Scientist: The target is the bacterial thiamine biosynthesis protein ThiS: MIIEVNGEKRQLDQPQVLAEAITHWGYQCALIAVAHNDEFVPRSRYAATPLQDGDRLEIVAPMQGG

The starting antibody Fv is: VH: QITLKESGPTLVKPTQTLTLTCTFSGFSLTKDNGEISWIRQPPGKALEWLASIDSRDKKDNNPSLKSRLTVTKDTSKNQVVLTMTNMDPVDTATYYCARAQTIHGFMRVFDIWGQGTLVTVSS VL: DIQMTQSPSSLSTSVGDRVTITCRASQDIDFLIAWYQQKPGKAPKLLIYAADILESGVASRFSGSGSGTDFTFTISSLQPEDVATYFCQQIVGKPATFGQGTKLEIK

Co-folded model of the target and the binder:
């Protein structure tokens, strides 16, 4: 399936939930915030958020260096 | 030093269109990947986010007001412009522009604010 | 929209006292809250973001804590210059939404 992450297409070889994709791409869950199709997803729901072909993710770190 | 300043009319009549300009200095929307928001505060009430525009011309509006709001930018003048149609006395508020540096699309923390301009809507 | 419910609405206390203000979000926002100070006739000033991170130049007597839906803002020892209204903001949703404010006064 193809997922758009921060405006760039990425491929997942099999159906998975948001938690699995985040880990696969090397993100640290404690350091990010995620929107799935323009809806904020709290960390407590990552494992309960299935991904579908064509989904859009925004993955951001709210704390910039400083 | 980063500064933002709101300018525009302080009195408008009901049904008129409000146009406000935010002029900023000390940062660049394009070079700093910045975002400017408009936020208003009715007297004695909570802040209400209105709209935003970023360096890539991505625009967001408060869904409750989206048909009334237009936000545009002129990066050569360091300006962002808010247009709000069909003004009503309930729209009387202090209007602020504010910078968000850590936001990509849905998150906004406002680290620099303009001084604000009071806009009164009255016959 | 995510509602931010702030308490108390007003507070009057003495210089040197510990001040505690709370915010509750209508849904889970993780640690993604900001706190602002607004003095009369002035724009809000960012004090704290991401629940517990002080903005640069903010006095160490200000602190924040919490996660999920329940958040706390604390002034460890109230100073005269801290007379202001304080607001929380969730930083995760569209639109951004703010608490109604807590007016802090010195008796």
């Amino acid at each position: 399936m193809i997922i758009e992450v921060n405006g760039e297409k990425r491929q997942l070889d099999q159906p998975q939930v948001l938690a699995e994709a985040i880990t696969h791409w090397g993100y640290q869950c404690a350091l990010i915030a995620v929107a799935h199709n323009d809806e904020f997803v709290p960390r407590s729901r990552y494992a309960a958020t299935p991904l579908q072909d064509g989904d859009r993710l925004e993955i951001v770190a709210p704390m910039q260096g400083g | 030093q980063i500064t933002l300043k709101e300018s525009g009319p302080t009195l408008v009549k009901p049904t008129q269109t409000l146009t406000l300009t935010c002029t900023f200095s000390g940062f660049s929307l394009t070079k700093d990947n910045g975002e400017i928001s408009w936020i208003r505060q009715p007297p004695g009430k909570a802040l209400e986010w209105l709209a935003s525009i970023d360096s890539r011309d991505k625009k967001d509006n408060n869904p409750s007001l989206k048909s009334r709001l237009t936000v545009t930018k002129d990066t050569s003048k360091n300006q962002v412009v808010l247009t709000m149609t069909n003004m009503d006395p309930v729209d009387t508020a202090t209007y602020y522009c504010a910078r968000a540096q850590t936001i990509h699309g849905f998150m906004r923390v406002f680290d620099i604010w303009g001084q604000g301009t009071l806009v009164t809507v009255s016959s | 929209d995510i509602q931010m419910t702030q308490s108390p609405s007003s507070l009057s206390t003495s210089v040197g006292d510990r001040v505690t203000i709370t915010c509750r979000a209508s849904q889970d926002i993780d640690f993604l809250i900001a706190w602002y100070q607004q003095k009369p006739g002035k724009a809000p000033k960012l004090l704290i973001y991401a629940a517990d991170i002080l903005e640069s130049g903010v006095a160490s007597r200000f602190s924040g804590s919490g996660s999920g839906t329940d958040f706390t803002f604390t002034i460890s020892s109230l100073q005269p210059e801290d007379v202001a209204t304080y607001f929380c903001q969730q930083i995760v949703g569209k639109p951004a939404t703010f608490g109604q404010g807590t007016k802090l006064e010195i008796k």

Where do they meet?

Colleague: Heavy CDR-H3 lies against the target's strand residues Ala33, Val34, Ala35, Glu58 and Val60. The light chain covers target Phe40, Pro42, Arg43, Ser44, Pro62 and Met63. Numbering runs sequentially along each chain, and antibody residues are marked heavy or light. All structures and binding outcomes here are computed predictions, not measurements. Each round builds on the best design so far, the parent.

Scientist: Heavy Met107 rests on target Val60 and Pro62. Should heavy M107F go into affinity maturation?

Colleague: It's optional; predicted binding seems unaffected, so the parent stays. The ring meets target Ala33, Phe40 and Val60, but heavy Phe106 trades Ala33, Val34 and Val60 for target Asp38. The neighbouring rings may compete for one surface.

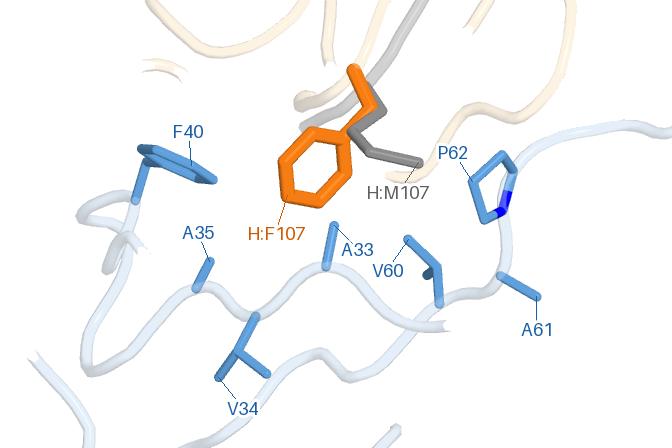
Heavy M107F, with the old side chain gray, the new one orange, and target residues including Ala33, Phe40 and Val60 blue. Here and below, any dashes link polar atoms that lie close in one sampled model; only those that persist from model to model count as bonds in the text.

Scientist: Heavy Phe106 covers target Ala33, Val34, Ala35, Glu58 and Val60. I need something at least as good as the parent. Does heavy F106H clear that bar?

Colleague: No, it is predicted to fall short. No reliable pose emerges, but histidine is plausibly too polar for this largely hydrophobic patch.

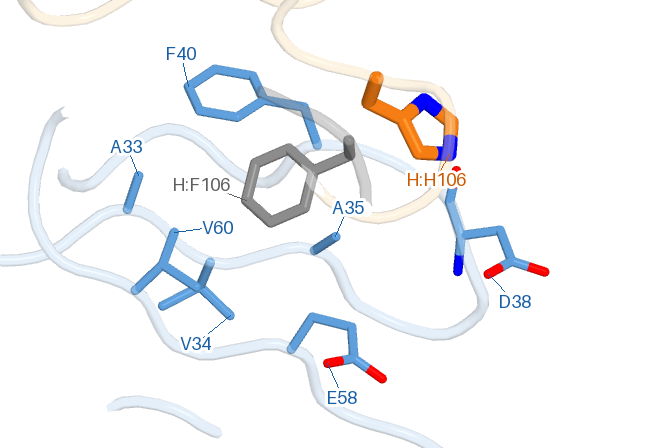
Heavy F106H beside target Ala33, Ala35, Glu58 and Val60.

Scientist: Light Ile53, in CDR-L2, leans on target Met63. Rate light I53V as positive, negative or null for affinity.

Colleague: Null, the prediction suggests. The shorter valine only grazes Met63, so that contact probably contributes little.

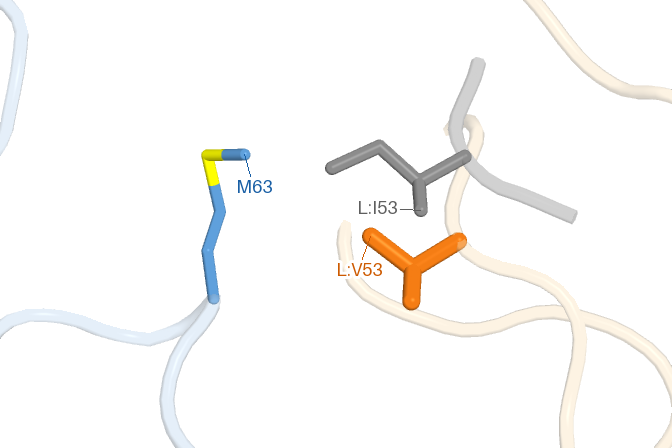
Light I53V beside target Met63.

Scientist: Suppose the parent acquires heavy F106N, replacing the ring on the target's strands. Which way would binding move?

Colleague: Downward, as modelled. The pose is uncertain, but a small polar amide seems a poor substitute for a broad nonpolar surface.

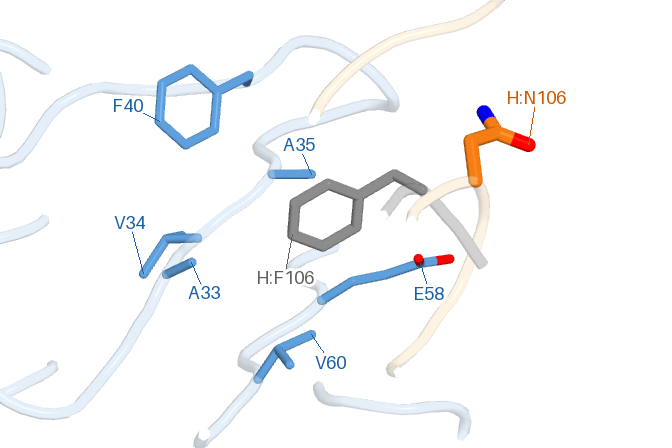
Heavy F106N beside target Ala33, Val34, Ala35 and Val60.

Scientist: Light Tyr49, in the framework, touches target Met63. Might light Y49R make this a weaker binder?

Colleague: Not weaker, just equivalent in the prediction. Arginine hydrogen-bonds to the backbone of target Gln64, and heavy Ile103 picks up target Val60, perhaps offsetting the lost packing.

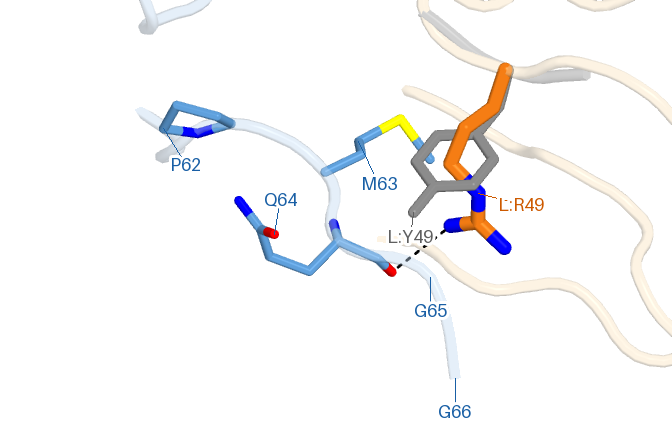
Light Y49R beside target Pro62, Met63 and Gln64.

Scientist: Light Leu32, in CDR-L1, sits against target Phe40. Is light L32I worth including?

Colleague: Optional; computed binding seems unchanged. Isoleucine keeps the Phe40 contact, as might be expected of a similarly sized hydrophobe. The starting design remains the parent.

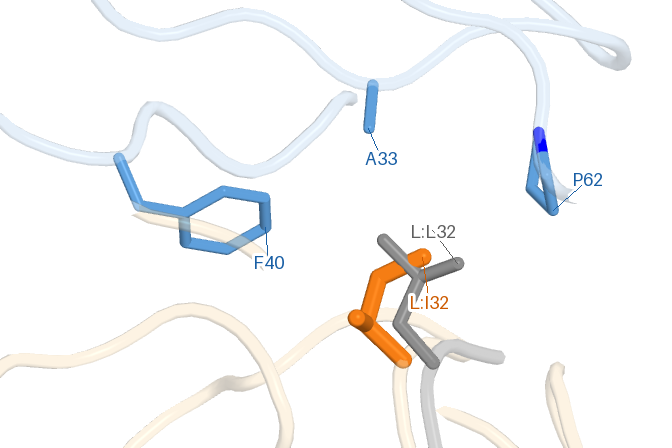
Light L32I beside target Ala33, Phe40 and Pro62.

Scientist: Heavy His104 contacts target Val60. Does heavy H104Y at least match the parent?

Colleague: Yes, and it is predicted to surpass it, so this becomes the parent. Tyrosine settles against target Met63 instead, while heavy Met107 loses Val60. An aromatic ring pairs well with methionine, which may explain the gain.

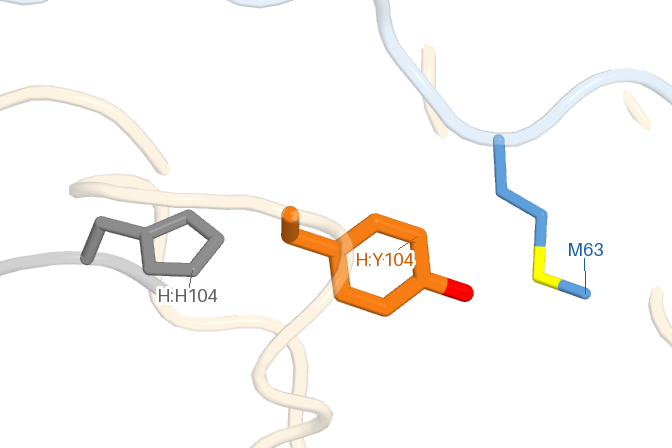
Heavy H104Y beside target Met63, with the old binder laid onto the new pose.

Scientist: Heavy Phe106 now touches target Phe40 as well as the strands. How would you rate heavy F106D?

Colleague: Strongly negative for predicted affinity. There is no dependable pose to inspect, but burying a carboxylate among hydrophobic residues, next to acidic target Glu58, is probably costly.

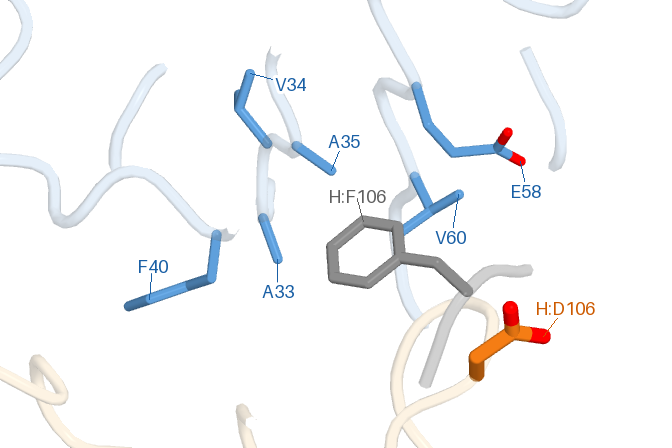
Heavy F106D beside target Ala35, Phe40, Glu58 and Val60.

Scientist: Light Ile53 only brushes target Met63 in this parent. With light I53H, where would binding go?

Colleague: Probably nowhere; the prediction stays flat. Histidine finds no lasting contact, which fits a peripheral position.

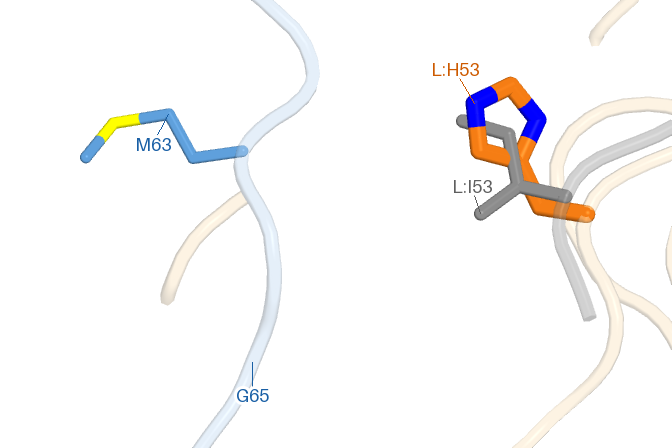
Light I53H beside target Met63 and Gly65.

Scientist: Heavy Met107 is left touching target Pro62. I wonder whether heavy M107L weakens binding.

Colleague: It is predicted to strengthen it, in fact, and the swap is carried forward. Leucine lies against target Ala33 and Val60. Its compact, branched shape may fit there better than flexible methionine or bulky phenylalanine.

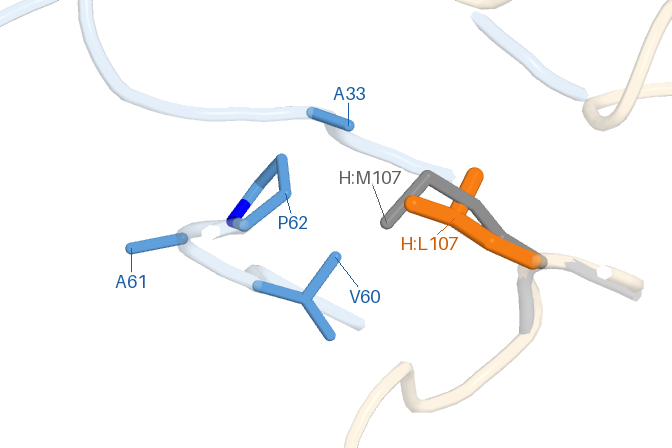
Heavy M107L beside target Ala33, Val60 and Pro62.

Scientist: Light Lys94, in CDR-L3, has no persistent target contact. Should light K94R go in?

Colleague: It's optional, with no predicted effect, and the parent keeps lysine. Arginine doesn't engage the target consistently either.

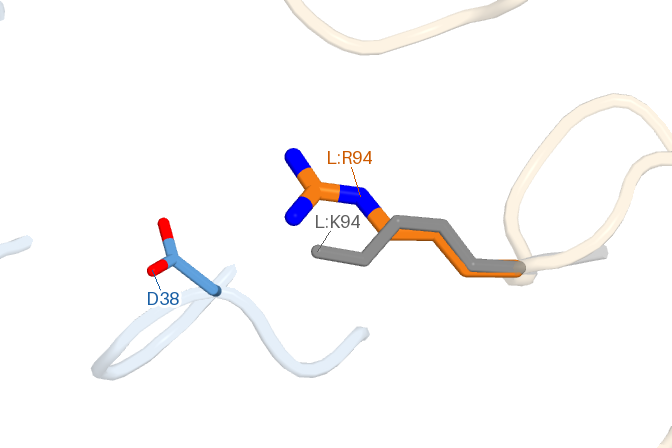
Light K94R beside target Asp38.

Scientist: Heavy Gly105 skims target Val60, and heavy Phe106 covers the strands and Phe40. Does heavy G105I/F106L meet the parent's standard?

Colleague: Yes, it exceeds it in the prediction and becomes the parent. Heavy Ile105 rests on target Asp38, while heavy Leu106 keeps target Ala33, Val34, Ala35, Phe40 and Val60. Both hydrogen-bond through their backbones to target Glu58, and heavy Tyr104 gains target Asn6, Glu58 and Val60. The loop seems better seated, though neither swap can take the credit alone.

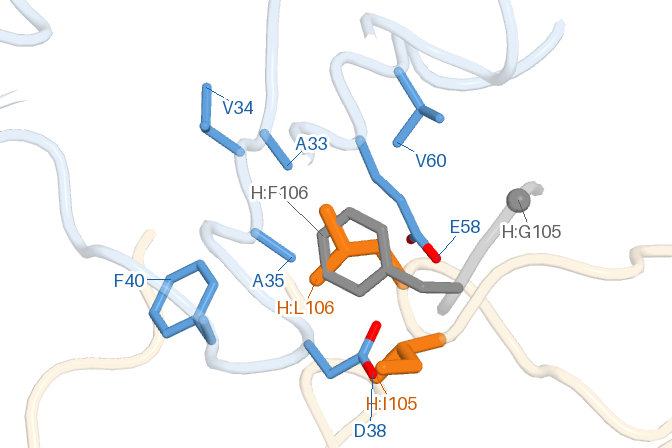
Heavy G105I/F106L beside target Ala35, Asp38, Phe40, Glu58 and Val60.

Scientist: Heavy I105H replaces the isoleucine that engages target Asp38 and Glu58. Positive, negative or null?

Colleague: Negative, by a wide predicted margin. Histidine holds neither contact. Heavy Leu106 also loses target Phe40, light Phe31 loses target Ile32, and light Ile53 loses target Pro62, suggesting a disturbance across the interface.

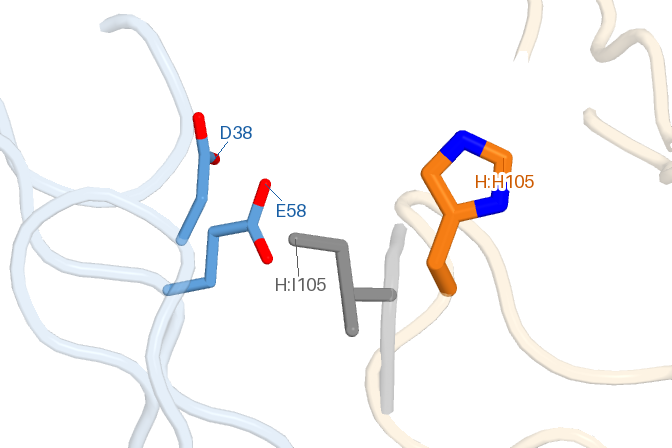
Heavy I105H beside target Asp38 and Glu58.

Scientist: Heavy Leu107 now lies on target Val60 and Pro62. If the parent takes heavy L107D, how would binding move?

Colleague: Sharply downward, as computed. Aspartate keeps Val60 but loses Pro62, and its charge probably pays heavily for shedding water against a nonpolar surface.

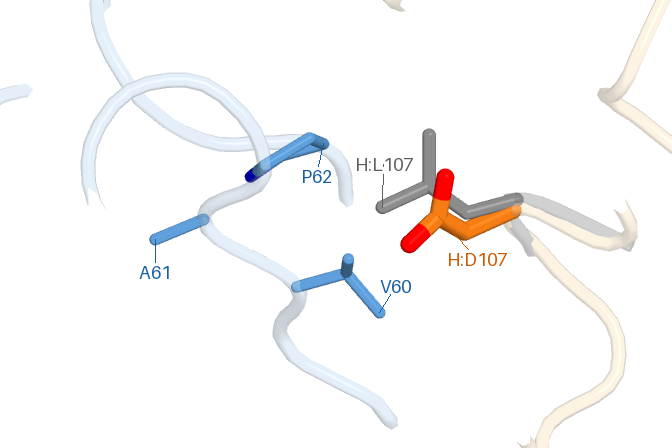
Heavy L107D beside target Val60, Ala61 and Pro62.

Scientist: Light Ile29, in CDR-L1, hardly reaches target Phe40. Could you tell me whether light I29Y gives a weaker binder?

Colleague: Yes, a much weaker one is predicted. Tyrosine does make fuller contact with Phe40, so the contacts don't explain the loss. Its bulk might distort the loop.

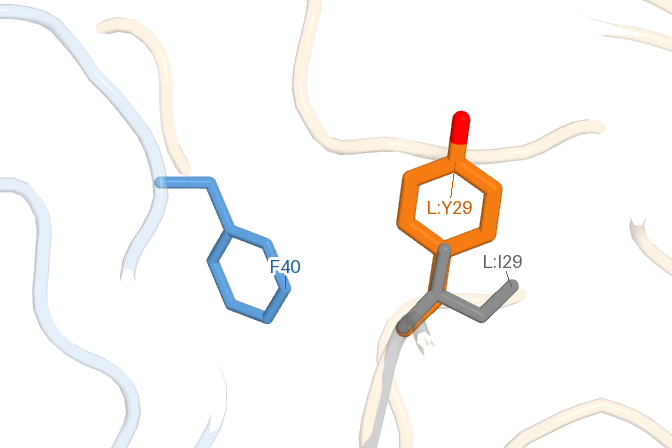
Light I29Y beside target Phe40.

Scientist: Heavy Leu106 spans the target's strands and Phe40, and heavy Leu107 covers Val60 and Pro62. Should heavy L106T/L107F go forward?

Colleague: No; it seems to undermine predicted binding severely. Threonine keeps the backbone hydrogen bond to target Glu58 and adds another bond to it, but packs only against Ala35. Phenylalanine spreads over target Ala33, Ala35, Phe40, Glu58 and Val60. That may not replace the leucines' fit, though the two effects aren't separated here.

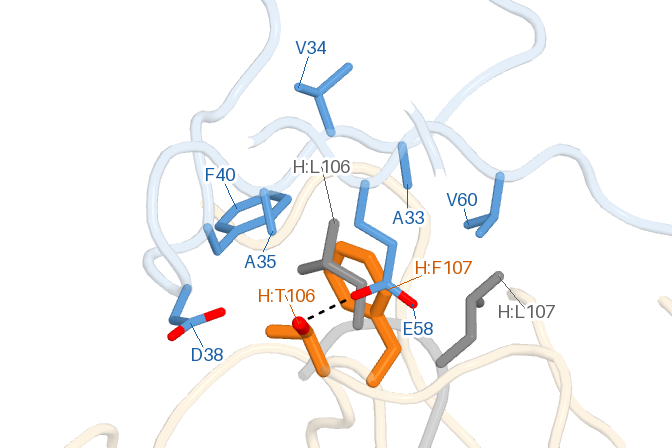
Heavy L106T/L107F beside target Ala33, Ala35, Phe40 and Glu58, with the old binder laid onto the new pose.

Scientist: Back to light Ile29 and its faint touch on target Phe40. Is light I29L at least as good as the parent?

Colleague: Yes, it is predicted to match it, and the parent stays. Leucine also just grazes Phe40, and its similar size probably preserves the loop's shape.

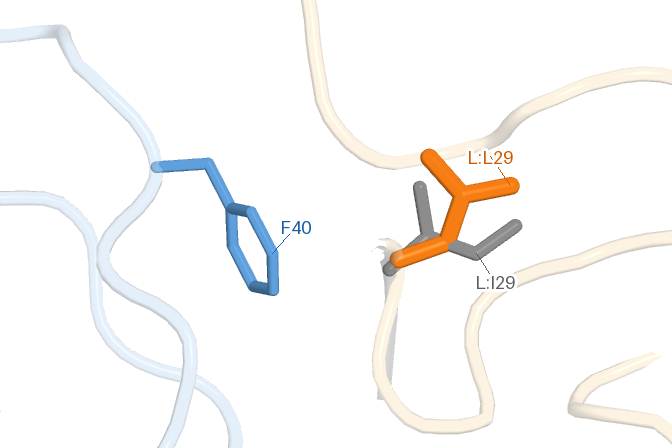
Light I29L beside target Phe40.

Scientist: Heavy Ile105 engages target Asp38 and Glu58, and heavy Leu107 meets Val60 and Pro62. What is your rating for heavy I105V/L107N?

Colleague: Strongly negative, as modelled. Valine retains both contacts, while asparagine keeps only Val60. Light Phe31 gains target Ala33, but heavy Tyr104 loses target Val60 and light Asp30 loses target Pro42. Polar asparagine is a plausible cause, given heavy L107D, but neither swap is tested alone.

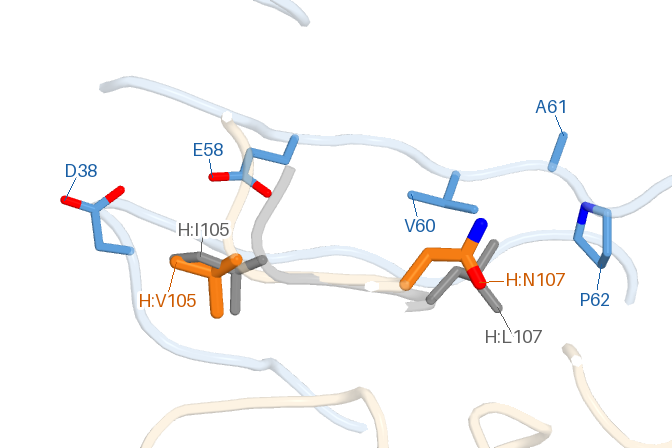
Heavy I105V/L107N beside target Asp38, Glu58, Val60 and Pro62.

Scientist: Which design comes out best overall?

Colleague: The one carrying heavy H104Y/G105I/F106L/M107L, with the light chain unchanged. It is predicted to bind far better than the start, with moderate confidence in the modelled interface. Its sequence is: VH: QITLKESGPTLVKPTQTLTLTCTFSGFSLTKDNGEISWIRQPPGKALEWLASIDSRDKKDNNPSLKSRLTVTKDTSKNQVVLTMTNMDPVDTATYYCARAQTIYILLRVFDIWGQGTLVTVSS VL: DIQMTQSPSSLSTSVGDRVTITCRASQDIDFLIAWYQQKPGKAPKLLIYAADILESGVASRFSGSGSGTDFTFTISSLQPEDVATYFCQQIVGKPATFGQGTKLEIK

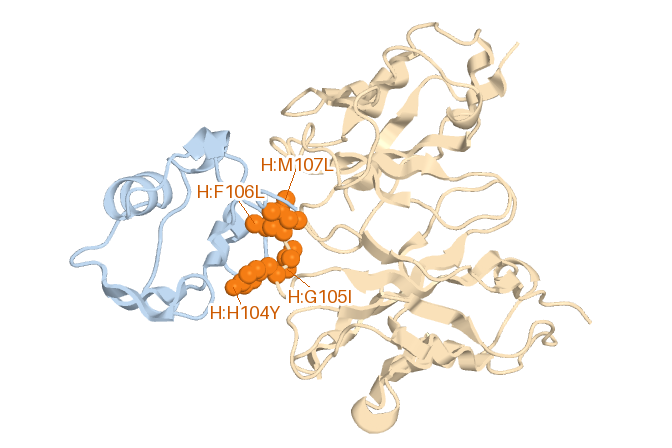
The whole final complex, with the target pale blue, the binder pale orange, and side chains that differ from the start as orange spheres.

Scientist: So what does this target want from a binder?

Colleague: The predictions favor a hydrophobic CDR-H3 laid along the target's strands. That means tyrosine at heavy 104, isoleucine at heavy 105 against target Asp38, and leucines at heavy 106 and 107 over the patch formed by target Ala33, Val34, Ala35, Phe40, Val60 and Pro62. The backbones of heavy 105 and 106 supply hydrogen bonds to target Glu58.

Alongside, light Leu32 and Val92 rest on target Phe40, and light Asp30 forms a salt bridge with target Arg43, though no swap tests that bridge. Light 32, 49, 53 and 94 tolerate the swaps tried, without predicted gain, and light 29 suits isoleucine or leucine.

The predictions argue against polar or charged side chains at heavy 106 and 107, histidine at heavy 105, and tyrosine at light 29. They also suggest that fit matters more than bulk, since a larger ring can add contacts without improving computed binding.